# Side-chain replacements in a minibinder against a putative pterin-4-alpha-carbinolamine dehydratase

The target is a putative pterin-4-alpha-carbinolamine dehydratase.

Target sequence: MMRLSETEITEELKKIEGWAIKDNKLHKEFQFDSFNQAFGFMTRAAMEIEKMNHHPEWFNVYNRITVDLTTHDAGGITNNDINLARILNSLV

Starting binder sequence: SEEEEVRRVEELFVRFNARQARRLGIPVTPRLRRVFRTFFGMVIRPEEGVRRIPPAELDAIARMHVAHIKEALQ

Predicted structure:
């Protein structure tokens, strides 16, 4: 898995709405109208994450979910992180 | 140990999910069991340490999880 350059990350960020760089990771907070909606999102996310075998750093409180993406083995952000960010956006 | 408790709670969660999946006619494949474990790691958050979760609470979470899985498969 190849670590993306800062230029590559900047270009990819233009294509994935709501994601930003925070502490050298892709970062987004998802907020839903209810706990049930957030729970449904987490269920669908788990189904997709299992398919690609790439796991986010993840934090959930009630109707809010904070996601941070990085590839530890690569020491940075890779295409796997970008792809997961795109998938998570599609589940909203 | 804390790690052993996390593994015990995870396995119980997987069993509760499998039971609910069978009740709803969803085949319990190895892939589906991996989905249950993925969800456990995301939602139960074992990285913050494990609090003992009563079996009734795990069963309630499993019921919600599998109901959403059924909806997502449609």
């Amino acid at each position: 898995m190849m670590r993306l350059s800062e230029t590559e990350i900047t270009e990819e960020l233009k294509k994935i709405e709501g994601w930003a760089i925070k502490d050298n990771k892709l970062h987004k907070e998802f907020q839903f109208d209810s706990f049930n909606q957030a729970f449904g999102f987490m269920t669908r996310a788990a189904m997709e994450i299992e398919k690609m075998n790439h796991h986010p750093e993840w934090f959930n409180v009630y109707n809010r979910i904070t996601v941070d993406l990085t590839t530890h083995d690569a020491g940075g952000i890779t295409n796997n992180d970008i792809n997961l960010a795109r998938i998570l956006n599609s589940l909203v | 140990s804390e790690e052993e408790e996390v593994r015990r709670v995870e396995e119980l969660f997987v069993r509760f999910n499998a039971r609910q999946a069978r009740r709803l006619g969803i085949p319990v494949t190895p892939r589906l069991r991996r989905v249950f474990r993925t969800f456990f790691g995301m939602v139960i958050r074992p990285e913050e340490g494990v609090r003992r979760i009563p079996p009734a609470e795990l069963d309630a979470i499993a019921r919600m999880h599998v109901a959403h899985i059924k909806e997502a498969l449609q």

All structures and binding changes described here are computational predictions, not experimental observations.

## 1. Arg45 to Ser, Ile61 to Met and His68 to Asn

In essence, what replacing the binder's Arg45 with Ser, Ile61 with Met and His68 with Asn does is sharply reduce predicted binding. In the starting design, the loop residue Arg45 rests on target Phe59, and Ile61 in helix 3 touches target Phe39. His68, also in helix 3, hydrogen-bonds to target Asn36 and lies against target Phe39, Gly40 and Thr43. Asn can still form hydrogen bonds but lacks the ring that covers this surface. The mutant has no reliable placement on the target, however, and the loss cannot be assigned to one replacement.

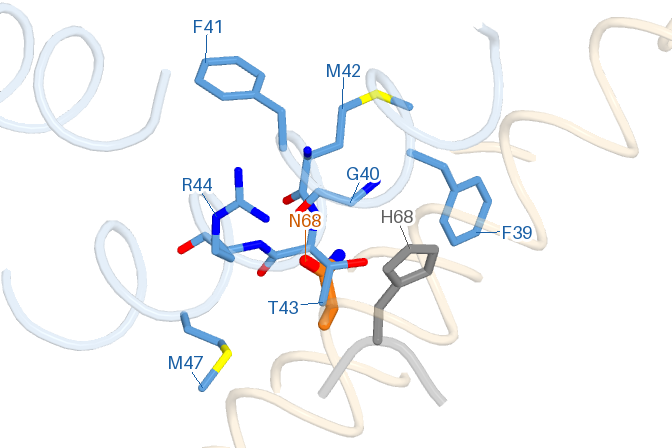
Binder His68 to Asn, overlaid on the earlier pose near target Phe39, Gly40 and Thr43, with the old side chain gray, the new one orange and target residues blue. Here and below, any dashes link polar atoms that lie close in one sampled model; the text follows the consensus of the predictions, so the two can differ.

## 2. Arg34 to Tyr and Arg45 to Glu

The short version for Arg34 to Tyr with Arg45 to Glu: binding is predicted to be much worse. Arg34, in binder helix 2, forms a salt bridge with target Glu50, which neutral Tyr cannot reproduce. Glu45 puts a shorter, acidic side chain where Arg meets target Phe59. Either could contribute, and no dependable bound structure emerges to distinguish them.

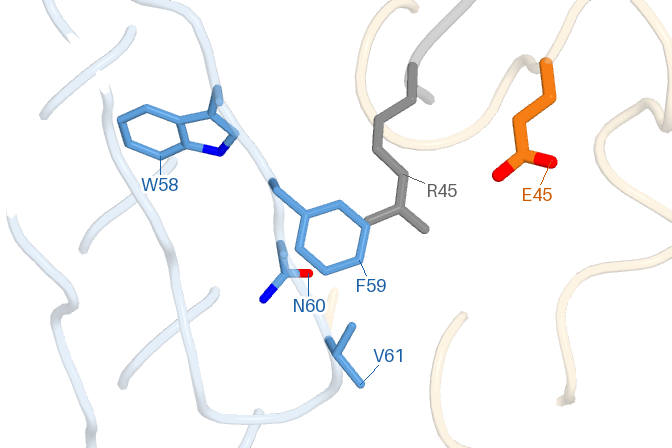
Binder Arg45 to Glu, overlaid on the earlier pose beside target Trp58, Phe59 and Asn60.

## 3. Arg31 to Lys and Phe39 to Lys

Carrying Lys in place of both Arg31 and Phe39, the binder is severely impaired in predicted binding relative to the running best. Arg31 in helix 2 pairs with target Glu50, and Lys at least keeps its charge. The binder's Phe39, on the same helix, sits against target Phe39, Met42, Thr43 and Ala46. A charge on this largely nonpolar patch is the likelier problem, although the replacements are not separated and the mutant's position on the target is uncertain.

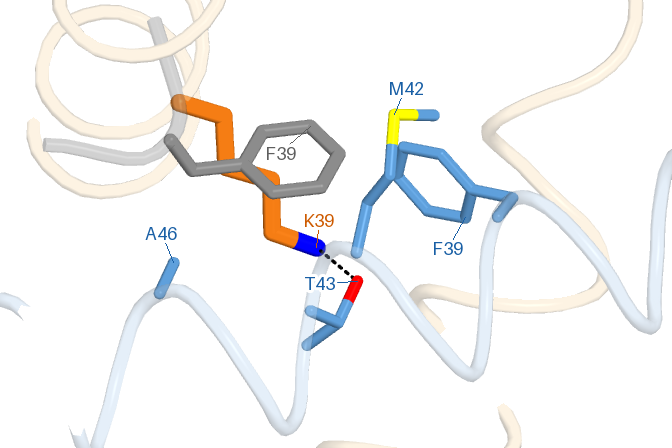
Binder Phe39 to Lys, with target Phe39, Met42, Thr43 and Ala46.

## 4. Arg45 to Lys

Against the target, Arg45 to Lys makes for a much worse binder in the model, with no well-defined complex. Positive charge alone is evidently insufficient here. The flat guanidinium group of Arg may suit target Phe59 or support the binder's own loop, either of which would also fit the losses in the mutants containing Ser45 and Glu45.

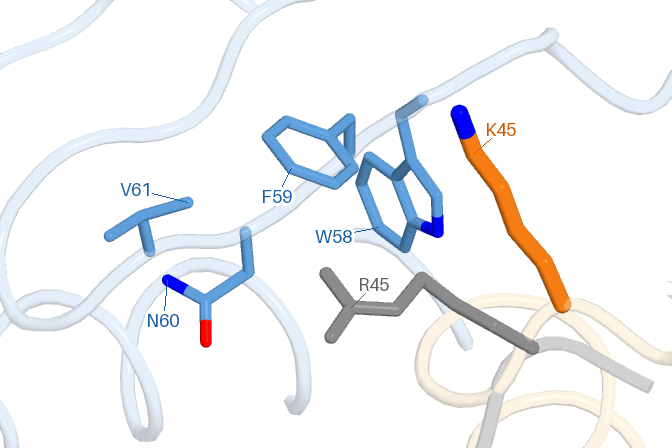
Binder Arg45 to Lys, with target Trp58, Phe59, Asn60 and Val61.

## 5. Arg15 to Glu

The predicted outcome of Arg15 to Glu is a strongly destabilized complex. Arg15 lies in binder helix 1 and has no lasting contact with the target, yet the mutant cannot be placed with confidence. Contacts do not explain this; the charge reversal may disturb the binder's fold or overall electrostatics. The starting design remains the running best.

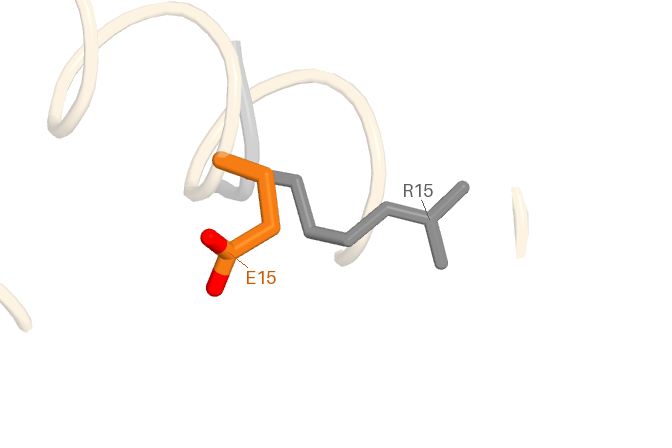
Binder Arg15 to Glu, with no target residue close enough to be drawn.

## 6. Arg34 to Val and Leu73 to Arg

What Arg34 to Val and Leu73 to Arg do together is greatly weaken predicted binding. Val cannot form the salt bridge to target Glu50, and its branched side chain is less favorable in a helix. Near the end of helix 3, Arg introduces a charge where Leu makes a nonpolar contact with target Met47. Both are plausible costs, but there is no trustworthy bound structure in which to check them.

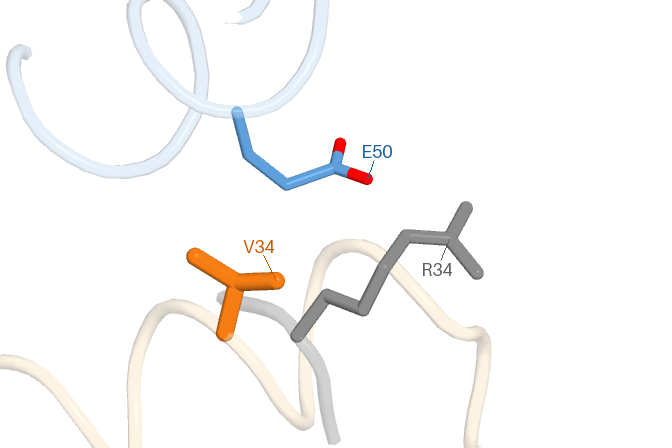
Binder Arg34 to Val, overlaid on the earlier pose next to target Glu50.

## 7. Asn17 to Ser

For Asn17 to Ser, the prediction in short is much better binding. Neither side chain at this helix 1 position is in steady contact with the target. Elsewhere, the binder's His65 in helix 3 gains a hydrogen bond to target Thr43. The smaller Ser may let the binder's helices settle differently, an indirect effect that the contacts do not establish. This mutant becomes the running best.

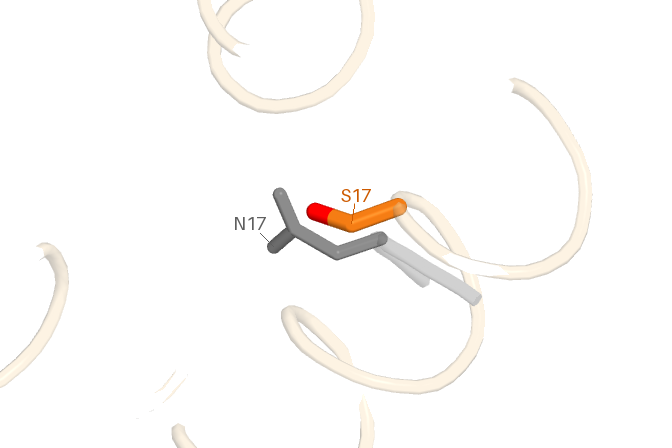
Binder Asn17 to Ser, with no target residue near enough to appear.

## 8. Arg34 to Tyr

With Arg34 replaced by Tyr, now on its own, the binder is impaired in predicted binding relative to the running best. Tyr still lies against target Glu50 and adds hydrogen bonds to target Asn53 and His55, but the salt bridge is gone. The new neutral bonds apparently do not repay the lost charge pair, so Arg34 stays.

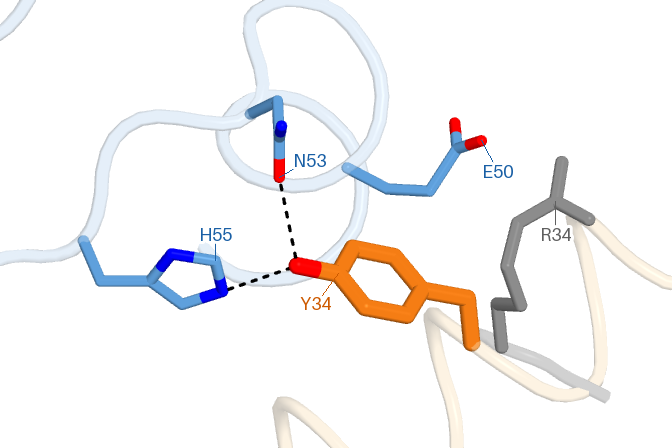
Binder Arg34 to Tyr, with target Glu50, Asn53 and His55.

## 9. Val6 to Ile and Glu47 to Lys

Against the target, Val6 to Ile with Glu47 to Lys makes for a better binder by prediction. Position 6 in helix 1 has no steady target contact before or after, and the loop residue at position 47 only grazes target Asn60 as either Glu or Lys. Improved internal packing or a more suitable surface charge is possible, but the contacts give no clear explanation. Both replacements enter the running best.

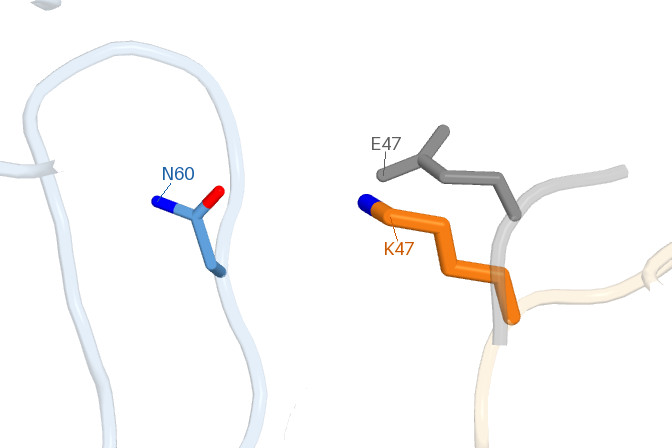
Binder Glu47 to Lys, beside target Asn60.

## 10. Arg31 to Met and Ile69 to Glu

Arg31 to Met with Ile69 to Glu has the computed outcome of greatly destabilizing the complex. In the running best, Arg31 forms a salt bridge with target Glu50 and a hydrogen bond to the backbone of target Met47, despite lying close to the positive target Lys51. A Met side chain can supply neither interaction. Glu69 also puts a charge in helix 3 where Ile lightly touches target Thr43. No convincing binding mode is found, and the two effects remain entangled.

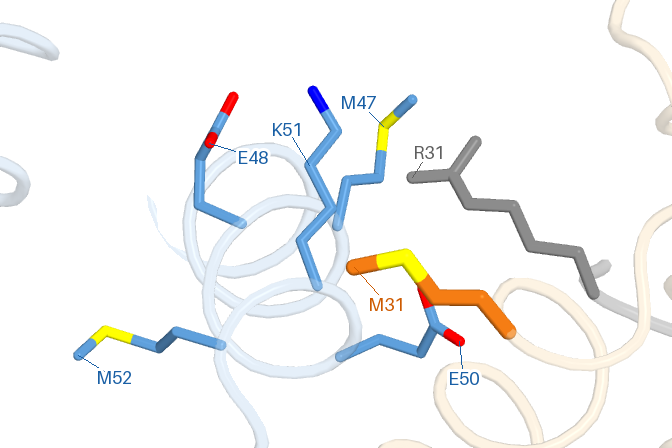
Binder Arg31 to Met, overlaid on the earlier pose near target Met47, Glu50 and Lys51.

## 11. Arg34 to Gln, Phe39 to Gln and Ala72 to Gln

Basically, replacing the binder's Arg34, Phe39 and Ala72 with Gln cuts predicted binding steeply. The mutant gives up a positive partner for target Glu50 and the aromatic ring on the nonpolar patch. It also enlarges Ala72 in helix 3, which fits against target Arg44 and Met47. Any of these could explain why it finds no settled position on the target.

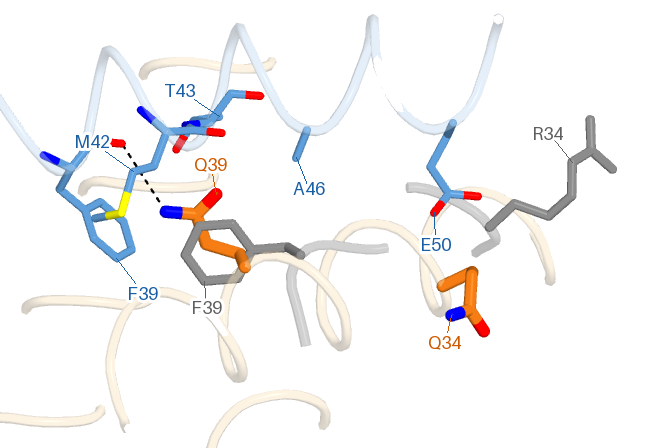
Binder Phe39 to Gln and Arg34 to Gln, with target Phe39, Met42, Thr43, Ala46 and Glu50.

## 12. Arg31 to Glu and Phe39 to Leu

The short version for Arg31 to Glu with Phe39 to Leu: far worse binding is expected. Glu31 keeps no steady target contact, plausibly because target Glu50 now repels it. Leu39 still meets target Phe39, Met42 and Ala46 but no longer reaches Thr43. The binder's His65 also loses its packing and hydrogen bond with that threonine, although binder Ile69 moves against it. Leu preserves nonpolar character but seems to fill the site less completely than Phe.

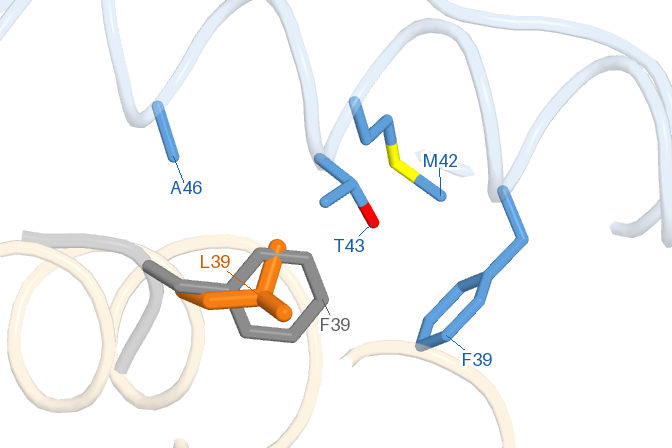
Binder Phe39 to Leu, with target Phe39, Met42, Thr43 and Ala46.

## 13. Arg34 to Lys, Val35 to Thr and Met42 to Gln

Carrying Arg34 to Lys, Val35 to Thr and Met42 to Gln, all in helix 2, the binder falls far below the running best in predicted binding. Lys34 preserves the salt bridge to target Glu50. Val35 packs against target Met47 and Glu50, whereas the more polar Thr only brushes Met47. Gln42 abandons the contacts of Met with target Ala46 and Ile49, lying instead against target His55 and Trp58 and hydrogen-bonding to the latter.

Elsewhere, binder Arg31 loses its salt bridge and backbone hydrogen bond, and binder Ala72 leaves target Met47. The pattern suggests that weakened nonpolar packing loosens neighboring contacts too.

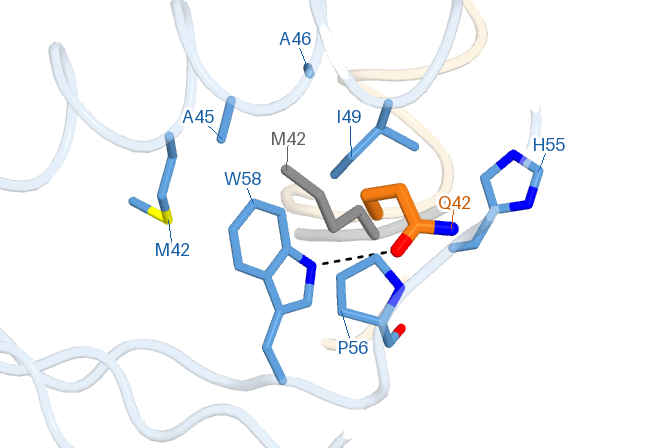
Binder Met42 to Gln, with target Ala46, Ile49, His55 and Trp58.

## 14. Arg31 to Glu and Ile61 to Tyr

Against the target, Arg31 to Glu with Ile61 to Tyr makes for a worse binder in the calculation. Tyr61 keeps the contact with target Phe39. Glu31 loses the bonds to target Glu50 and Met47 and only skims target Lys51, so the opposite charge on that lysine appears to be a poor substitute. The decline is smaller than when Glu31 accompanies Leu39, which hints that the Leu carries a cost of its own, though Tyr61 could also be compensating.

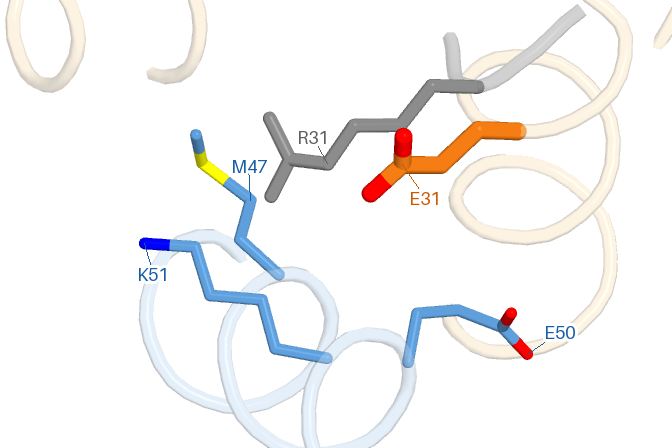
Binder Arg31 to Glu, with target Met47, Glu50 and Lys51.

## 15. Glu57 to Gln, Ile61 to Met and Glu71 to Asp

The predicted outcome of Glu57 to Gln, Ile61 to Met and Glu71 to Asp, all in helix 3, is a more stable complex. Position 57 remains without steady target contact, and Met61 touches target Phe39 more lightly than Ile does. Asp71 comes into faint contact with the oppositely charged target Arg44, while binder Met64 gains packing against target Asn36. A small adjustment of the helix may be responsible, but no single replacement can be credited. All three pass into the running best.

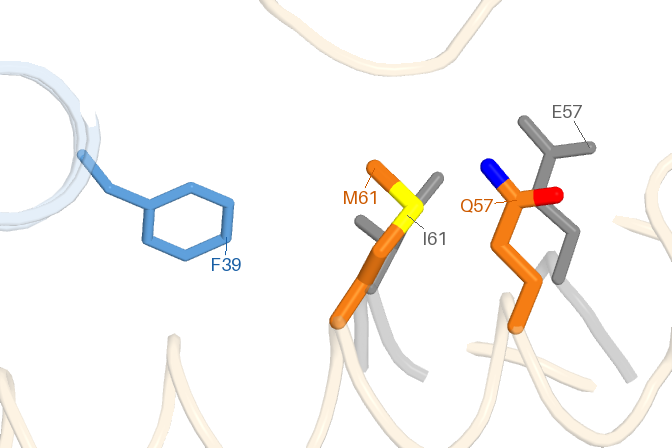
Binder Ile61 to Met and Glu57 to Gln, with target Phe39.

## 16. Met42 to Glu

What Met42 to Glu does, put simply, is greatly reduce predicted binding. Like Gln before it, Glu leaves target Ala46 and Ile49 for His55 and hydrogen bonds with Trp58. Binder Arg31 again loses its salt bridge and backbone hydrogen bond, and binder Met64 parts from target Asn36. New hydrogen bonds from binder Thr38 to target Glu50 and from binder Lys47 to target Asn60 do not compensate. Since this replacement stands alone, it is good evidence that position 42 needs nonpolar packing more than added hydrogen bonds.

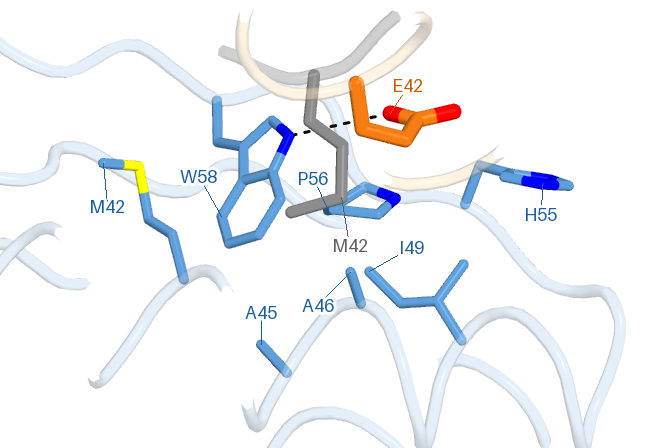
Binder Met42 to Glu, with target Ala46, Ile49, His55 and Trp58.

## 17. Thr38 to Lys and Met64 to Arg

In brief, Thr38 to Lys with Met64 to Arg is predicted to worsen binding. Lys38 in helix 2 retains the contacts of Thr with target Ala46 and Ile49, extends to Glu50 and hydrogen-bonds to His55. Arg64 in helix 3 stays on target Phe35 and Phe39 and exchanges packing on Asn36 for a hydrogen bond. The contacts alone show little reason for a loss. Shedding water from charged groups beside nonpolar surfaces may cost more than the new bonds return, and neither replacement is kept.

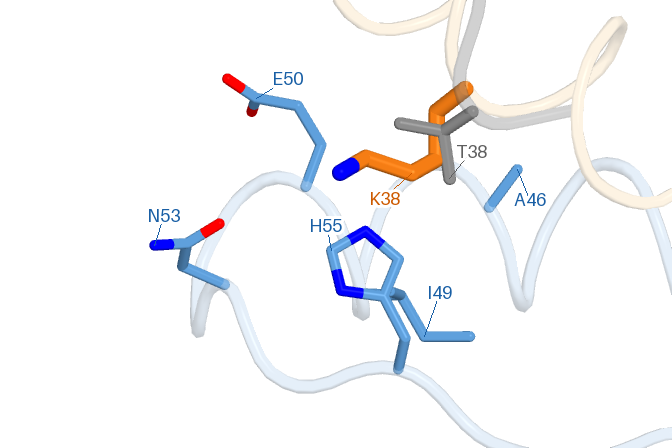
Binder Thr38 to Lys, with target Ala46, Ile49, Glu50 and His55.

## The best design and what the target favors

The best design overall is mutant 15, which is predicted to bind far better than the start and has a confidently modelled interface. It carries Val6 to Ile, Asn17 to Ser, Glu47 to Lys, Glu57 to Gln, Ile61 to Met and Glu71 to Asp.

Final binder sequence: SEEEEIRRVEELFVRFSARQARRLGIPVTPRLRRVFRTFFGMVIRPKEGVRRIPPAQLDAMARMHVAHIKDALQ

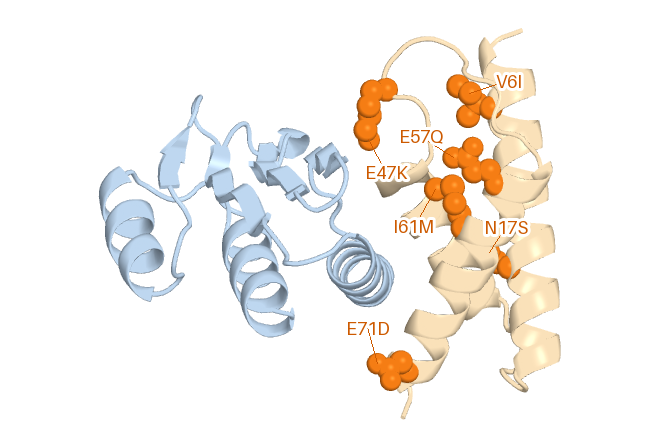
The whole final complex, with the target pale blue, the binder pale orange and side chains that differ from the start as orange spheres.

The predictions favor a binder that covers the target's helical surface from Phe35 to Glu50, and the adjacent strand residue Trp58, with closely fitting, mostly nonpolar side chains. On binder helix 2, this means an aromatic Phe39 against target Phe39, Met42, Thr43 and Ala46, and a flexible, nonpolar Met42 against target Ala46, Ile49 and Trp58. The binder's compact Val35 and Thr38 pack alongside. At the edge, target Glu50 is best met by positive side chains, here Arg31 and Arg34, with Arg31 also bonding to the backbone of target Met47.

On binder helix 3, the favored arrangement has Met64 on the target's Phe35 and Phe39, and a small Ala72 against target Arg44 and Met47. His65 and His68 combine ring packing with hydrogen bonds to target Thr43 and Asn36, respectively. In the binder's loop, Lys47 ends up hydrogen-bonded to the backbone of target Trp58. Many of these positions are varied only in combination, and His65 not at all, so the individual case is strongest for Arg34 and Met42.

The predictions argue against polar or charged groups on the nonpolar patch, even when they add hydrogen bonds, and against giving up the salt bridges to target Glu50. They also discourage replacing binder Arg15 or Arg45, at least in the starting design. The favored changes leave the central contacts intact and lie at or beyond the rim of the interface.